Q: What is the starting design, and how does it sit on its target?

The target, a HlyU family transcriptional regulator from Reinekea sp.: MFGWLTKMKTKTPKMPVYEWTEYKGYRICAAPTAEGSQYRVGGIIEKDGEILRSHTFIRADVMPSATEASAISLSKARLMVDQLGDRVFSE

The starting nanobody: EVQLQASGGGLVQAGGSLRLSCAASGSSLKALAMAWYRQSPGKERELVAKSFPVVTSYADSVKGRFTISNDAAKNTVDLQMNSLKPEDTAVYYCNAEYLLKSDPDGKLESVWGQGTQVTVSS

Predicted starting complex, target first:
């Protein structure tokens, strides 16, 4: 859909499907997992400081669109940051 | 049972290079993510680099010097370490994360390899 204007000023310069986004001092990235013709919600939450801490999550939600799975994955990541903060790295 | 075997450590002069390799075996489950961590004496284990299908991440201290690569055909993940510094001296550990069964809010299971020592002399 947002391929209009050909390849000009789009935000997908090389079609890396997923990009890191900053949220409240964390960085988050959607990383949906392909399962047949569907995509499972999942992603990565990181915080870099004196050491890099990283949490990978996956959820039960699946859907046929990678774009939709990515949006939901980011929403879940933001919710986890909001609810847990640094505890997202506890295990 | 998944087993991870790490290799490639050693002693190298500052500015040198090493390539670490980690092979996963023992299970038909595919790792969702593979990573390299390192730990120096008296410090917490820290993430160095993580490979997730089309996404990679690096600690800021190694960006531009280290490259993680995944070879699905060989079921391996490698860490190419260039421009090594004495601060990179550590035991390096391979990690793989798996999704076990259809857990709706599932934690990934972590599997750790044995460490391999990297020592960078000044």
């Amino acid at each position: 859909m947002f391929g209009w204007l050909t390849k000009m000023k789009t935000k997908t310069p090389k079609m890396p499907v997923y990009e890191w986004t900053e949220y409240k001092g964390y960085r988050i990235c959607a990383a949906p997992t392909a399962e047949g013709s569907q995509y499972r919600v999942g992603g990565i939450i990181e915080k870099d400081g004196e050491i890099l801490r990283s949490h990978t999550f996956i959820r039960a939600d699946v859907m046929p669109s990678a774009t939709e799975a990515s949006a939901i994955s980011l929403s879940k990541a933001r919710l986890m940051v909001d609810q847990l903060g640094d505890r997202v790295f506890s295990e | 049972e998944v087993q991870l075997q790490a290799s490639g450590g050693g002693l190298v002069q500052a500015g040198g290079s090493l390539r670490l390799s980690c092979a996963a075996s023992g299970s038909s489950l595919k790792a969702l993510a593979m990573a390299w961590y390192r730990q120096s004496p008296g410090k917490e284990r820290e993430l160095v680099a993580k490979s997730f299908p089309v996404v990679t991440s690096y600690a800021d201290s190694v960006k531009g010097r280290f490259t993680i690569s995944n070879d699905a055909a060989k079921n391996t993940v490698d860490l190419q370490m260039n421009s090594l510094k004495p601060e990179d001296t550590a035991v390096y550990y391979c990690n793989a994360e798996y999704l076990l069964k259809s857990d709706p809010d599932g934690k990934l299971e972590s599997v750790w390899g044995q460490g391999t020592q990297v020592t960078v002399s000044s």

A: All structures and outcomes here are computed predictions rather than measurements. Numbering runs sequentially along each chain, not by an antibody scheme.

The binder lies against the target's strands and adjoining loops. In CDR2, F52 and V55 cover a hydrophobic patch around target I44, while K50 and S57 make hydrogen bonds. CDR1 and CDR3 reach target I58, and the framework rests on target I51 and L52.

Q: Weaker or stronger: the binder with V54A and S57Y?

A: Much weaker, by prediction, so the start remains the reference. In CDR2, V54 lay against target Y18, while S57 touched target W20 and hydrogen-bonded to target E46. The variant has no reliable pose. Tyrosine may be too bulky for the serine's place, though neither replacement is tested alone.

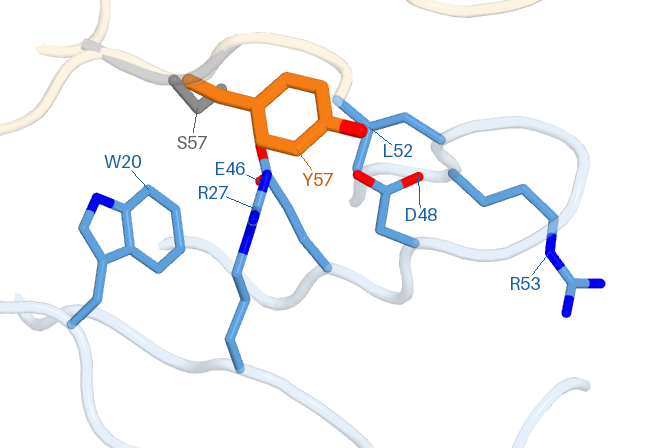
S57Y overlaid on the earlier pose near target W20, E46 and L52, with the old side chain gray, the new one orange and target residues blue. Dashes in these pictures mark polar contacts in a single prediction; only those that persist from model to model count as bonds in the text.

Q: What's the verdict on S110N?

A: Favourable: predicted binding improves, and this becomes the reference. Neither residue at this CDR3 position touches the target consistently, and binder F52 loses contact with target A31, so the contacts don't explain the gain.

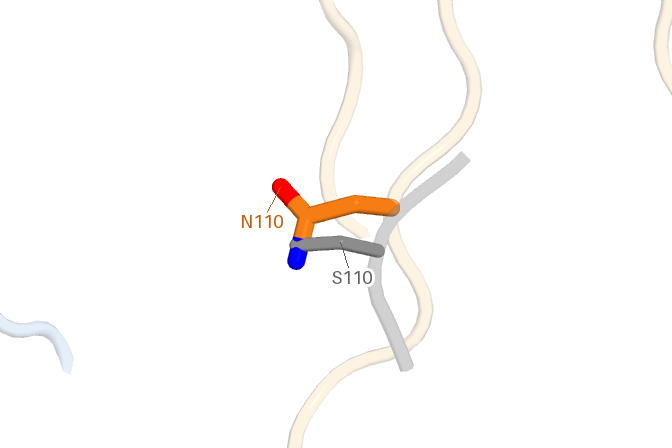
S110N, with no target residue close enough to draw.

Q: True or false: K50N with E97S strengthens binding.

A: False; predicted binding gets weaker, and both are dropped. In this reference, K50 only grazes target S54 and T56, and asparagine grazes target E46 and S54. In CDR3, E97 hydrogen-bonded to target T56, but serine makes no lasting contact. Shortening both side chains may leave that threonine poorly partnered.

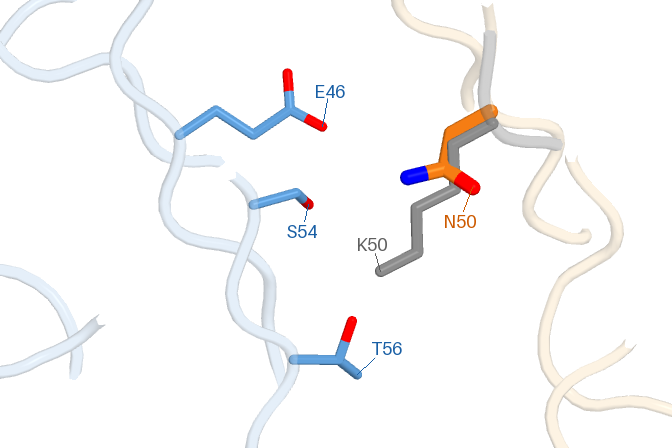
K50N near target E46, S54 and T56.

Q: Do P53N and G106L reduce the binder's hold on the target?

A: No, the modelled hold becomes firmer, and both join the reference. Neither original residue made a consistent contact. N53 in CDR2 now hydrogen-bonds to target T33 and the backbone of target A31 and P32, using an amide that proline lacks. L106 in CDR3 settles against target I58, R59 and A60. Binder F52 and V55 also gain packing. Either replacement, or both, could be responsible.

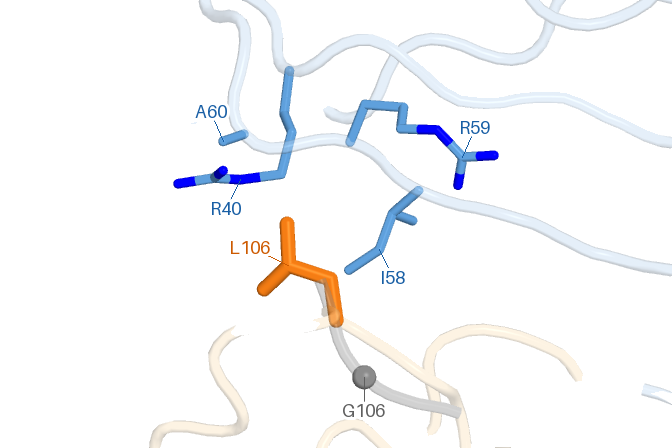
G106L beside target I58, R59 and A60.

Q: Weaker or stronger with A33Q, V55M and K107H?

A: Weaker in the prediction, so none is kept. Q33 in CDR1 turns a slight touch on target T56 into a hydrogen bond, and H107 loses lysine's faint contact with target E91. M55 keeps valine's contacts with target Y18, W20, C29 and I44, but not A31. Binder N53's bond to target T33 disappears, as do contacts from binder T56 and S57 to target W20. The longer methionine may unsettle CDR2.

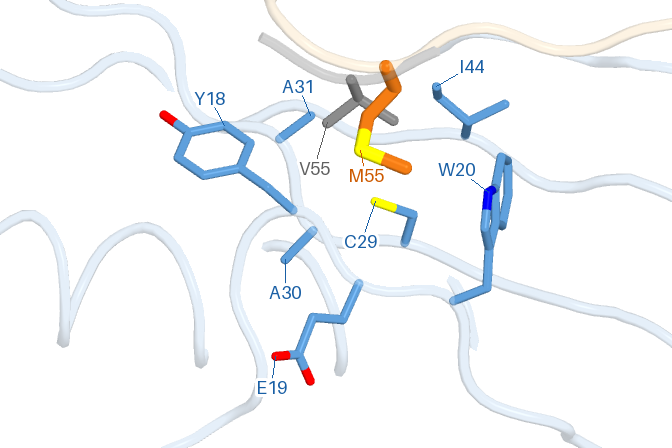
V55M among target Y18, W20, C29, A31 and I44.

Q: What's the verdict on S57L, L99I and E109G?

A: Unfavourable, with much weaker predicted binding; the reference stays. L57 touches target W20, I44 and L52, but cannot make serine's hydrogen bond to target E46. In CDR3, position 99 still meets target I58 and position 109 stays uninvolved. Hydrogen bonds to target T33, W20 and R27 also go. Extra hydrophobic contact at 57 may be a poor trade for polar pairing.

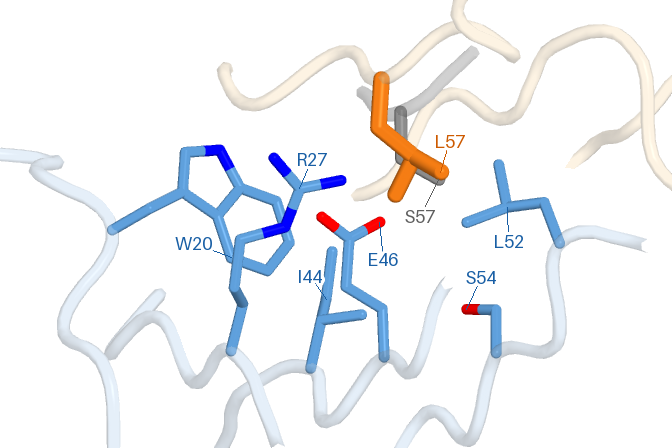
S57L near target W20, I44, E46 and L52.

Q: True or false: V54G, L106F and E109D strengthen binding.

A: True, predicted binding improves, and all three enter the reference. G54 gives up valine's contact with target Y18, and position 109 still has no regular partner. F106 covers target I58, R59 and A60 as leucine did, perhaps more fully with its broad ring. Binder N53 gains packing on target A31, although contacts with target R27 and L52 are lost. The credit can't be divided, but valine at 54 appears dispensable.

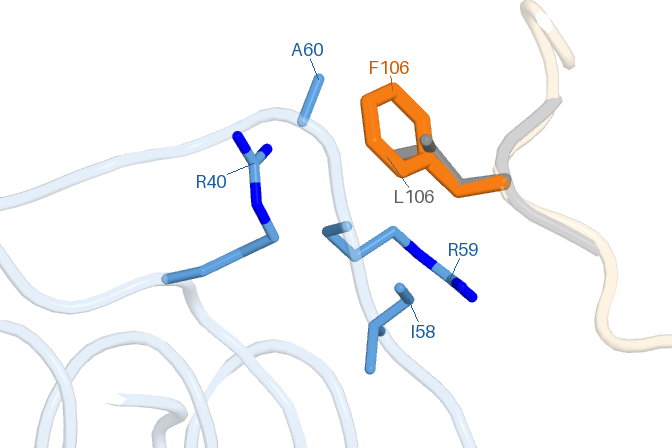
L106F by target I58, R59 and A60, with the old binder overlaid on the new pose.

Q: Does E97Q loosen the hold?

A: No, the predicted hold is essentially unaffected, and the reference keeps E97. Glutamate's hydrogen bond to target T56 fades to a light touch with glutamine, suggesting that neither the bond nor the charge contributes much.

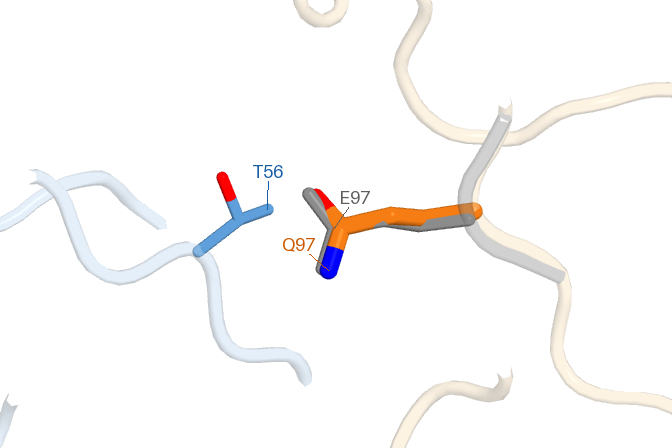
E97Q next to target T56.

Q: Weaker or stronger with K30L and N53Y?

A: Predicted weaker, and neither is kept. Position 30 in CDR1 has no stable contact either way. Y53 lies on target P32 and T33 and bonds to the backbone of target A34, but loses asparagine's hydrogen bonds. Binder V55 loses target A31, and binder T56 its backbone bond to target W20. The compact amide probably fits this spot better than a ring.

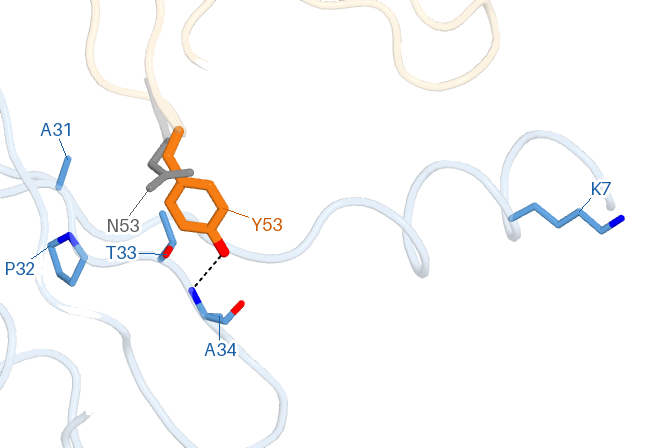
N53Y beside target A31, P32, T33 and A34.

Q: What's the verdict on S57H and F106D?

A: Unfavourable: predicted binding is far weaker, and the reference stands. No dependable pose emerges to show new contacts. Histidine might crowd serine's site by target W20 and E46, while aspartate puts a charge where phenylalanine covered hydrophobic target I58. Either could do harm.

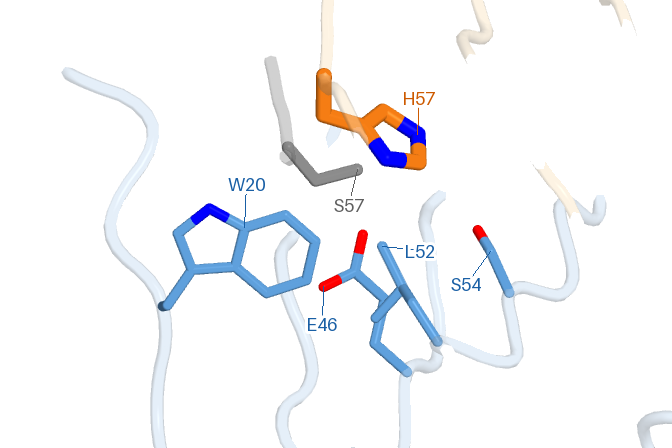
S57H near target W20, E46 and L52.

Q: True or false: K50G, F52W and N53R strengthen binding.

A: False; modelled binding is much weaker, and all are discarded. The pose is too uncertain to read. Together they remove K50's means of bonding to target S54 and T56, enlarge the ring against target I44, and swap the amide at target T33 for a long, charged side chain. That may be more than CDR2 can accommodate.

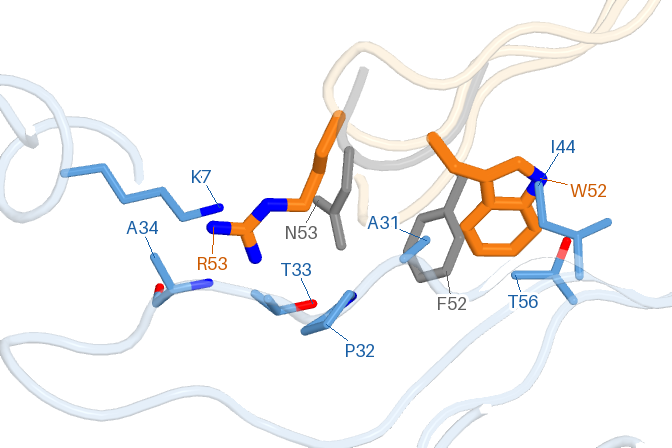
F52W and N53R overlaid on the earlier pose near target A31, T33, I44 and T56.

Q: Does A59Q weaken the hold?

A: No, the computed hold is about the same, so A59 stays. Both side chains only brush target L52, which suggests spare room at this edge of CDR2.

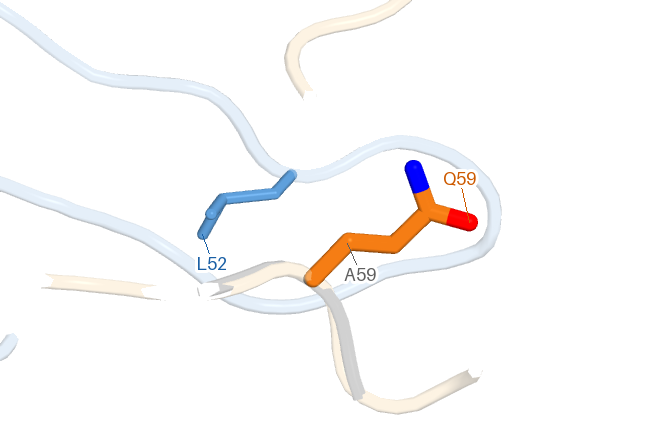
A59Q beside target L52.

Q: Weaker or stronger with L29S and K30S?

A: Neither, by prediction, and the reference is unchanged. These CDR1 positions have no persistent target contact before or after, which probably explains why small polar residues serve about as well.

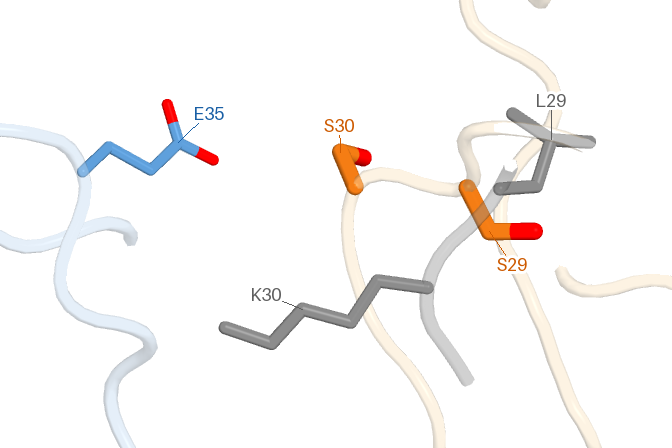
L29S and K30S near target E35, with the old binder overlaid on the new pose.

Q: What's the verdict on F106Q and L108P?

A: Unfavourable, with weaker predicted binding; both are dropped. F106 covered target I58, R59 and A60, and L108 lay on target T56 and I58. Neither replacement keeps those contacts. Binder K107 now meets target E91, but apparently cannot make up for CDR3's lost hydrophobic packing.

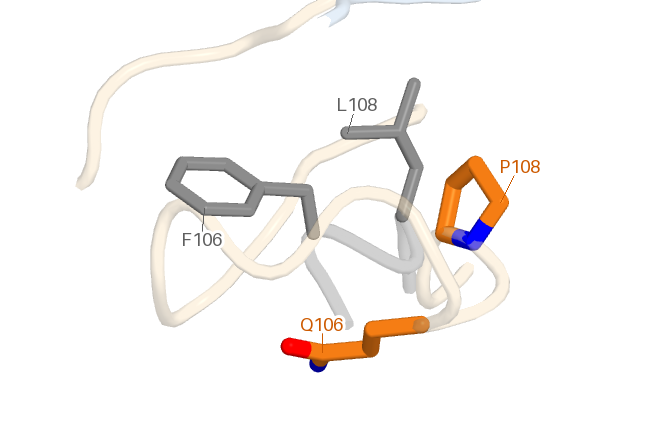
F106Q and L108P, with the old binder overlaid on the new pose and no target residue close enough to draw.

Q: True or false: S57N with L99M strengthens binding.

A: False; predicted binding is far weaker, and the reference stays. N57 still touches target W20 and hydrogen-bonds to target E46, now pressing against it too. M99 reaches target I58, which L99 no longer does in this reference. Only binder V55's contact with target A31 is lost, so the contacts hardly explain so large a drop. Serine's small size may matter as well as its polarity.

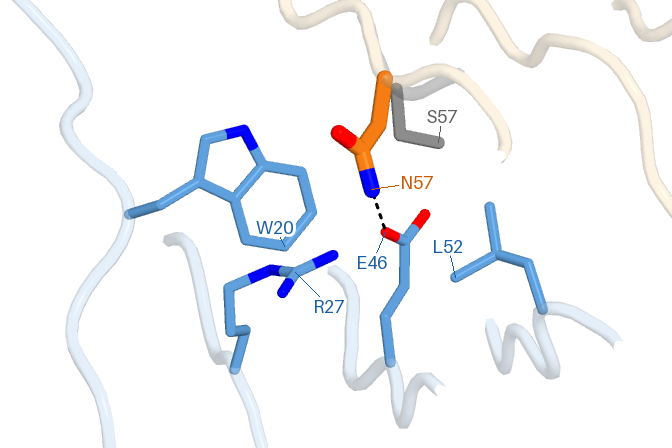
S57N near target W20 and E46.

Q: Does F52R reduce the hold?

A: Yes, the predicted hold is reduced, so F52 stays. Arginine keeps phenylalanine's packing on target A31, I44 and T56, and adds hydrogen bonds to the backbone of target A31, G43 and F57. However, binder N53 and V55 lose packing on target A31, and binder S57 on target W20. Burying a charge in this largely hydrophobic site probably costs more than the bonds repay.

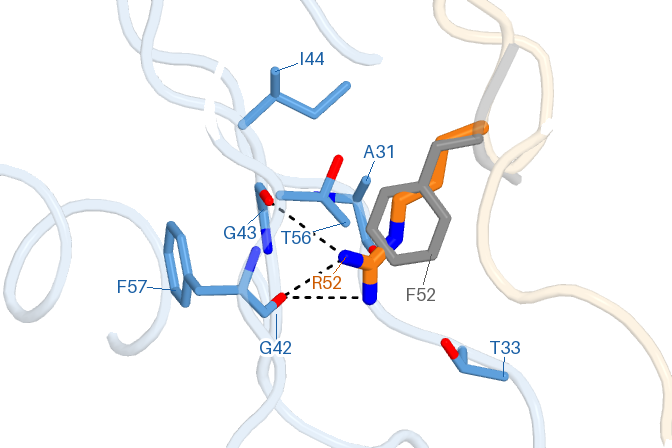
F52R among target A31, G43, I44, T56 and F57.

Q: Weaker or stronger with V55Y, L99E and F106W?

A: Far weaker in the prediction, with no trustworthy pose, and none is kept. V55 nestled among target Y18, W20, C29, A31 and I44, where tyrosine may not fit. E99 adds a charge at a position without regular contact, and W106 enlarges the ring that covered target I58. Their effects can't be separated.

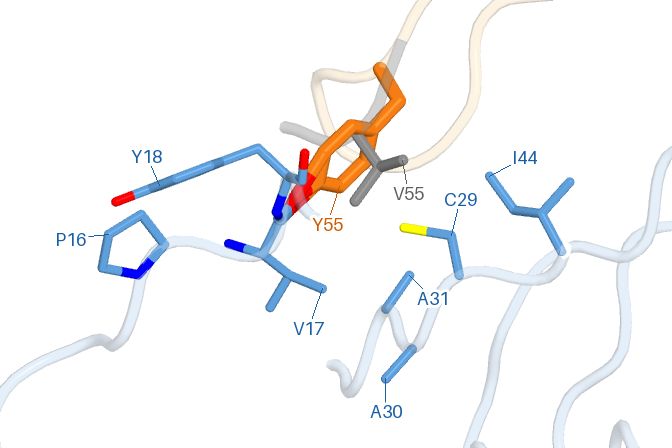
V55Y by target Y18, C29, A31 and I44.

Q: Which design comes out best?

A: The reference from trial 7, carrying P53N, V54G, G106F, E109D and S110N. Its predicted binding is far better than the start's, and its interface is modelled with confidence.

Its sequence: EVQLQASGGGLVQAGGSLRLSCAASGSSLKALAMAWYRQSPGKERELVAKSFNGVTSYADSVKGRFTISNDAAKNTVDLQMNSLKPEDTAVYYCNAEYLLKSDPDFKLDNVWGQGTQVTVSS

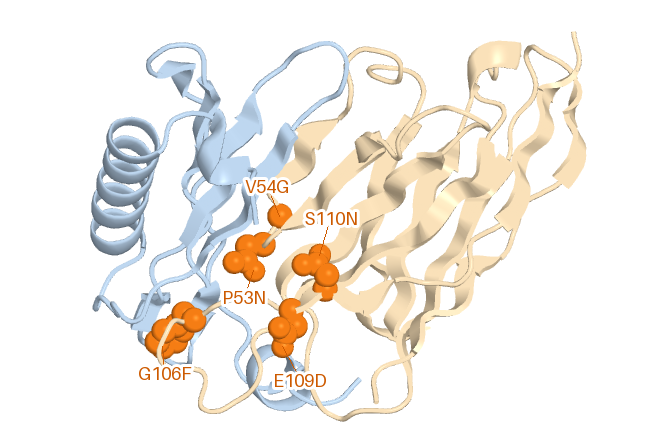
The final complex, with the target pale blue, the binder pale orange and side chains that differ from the start as orange spheres.

Q: What does this target want from a binder?

A: The predictions favour a closely fitting CDR2: aromatic F52 and compact V55 on the patch around target A31 and I44, N53's amide at target A31 to T33, and small, polar S57 by target W20 and E46. Binder K50 reaches target S54 and T56. In CDR3 they favour hydrophobic F106 and L108 over target I58, while framework E44, E46 and L47 rest on target I51 and L52. Binder positions 29, 30 and 59 tolerate the replacements in the neutral trials, as does 97.

The predictions disfavour arginine at binder position 52, larger residues at 53, 55 and 57, and polar ones at 106. Only the first is shown by a lone replacement; the rest are inferred from combinations. Extra hydrogen bonds appear to offer little when they disturb the surrounding fit.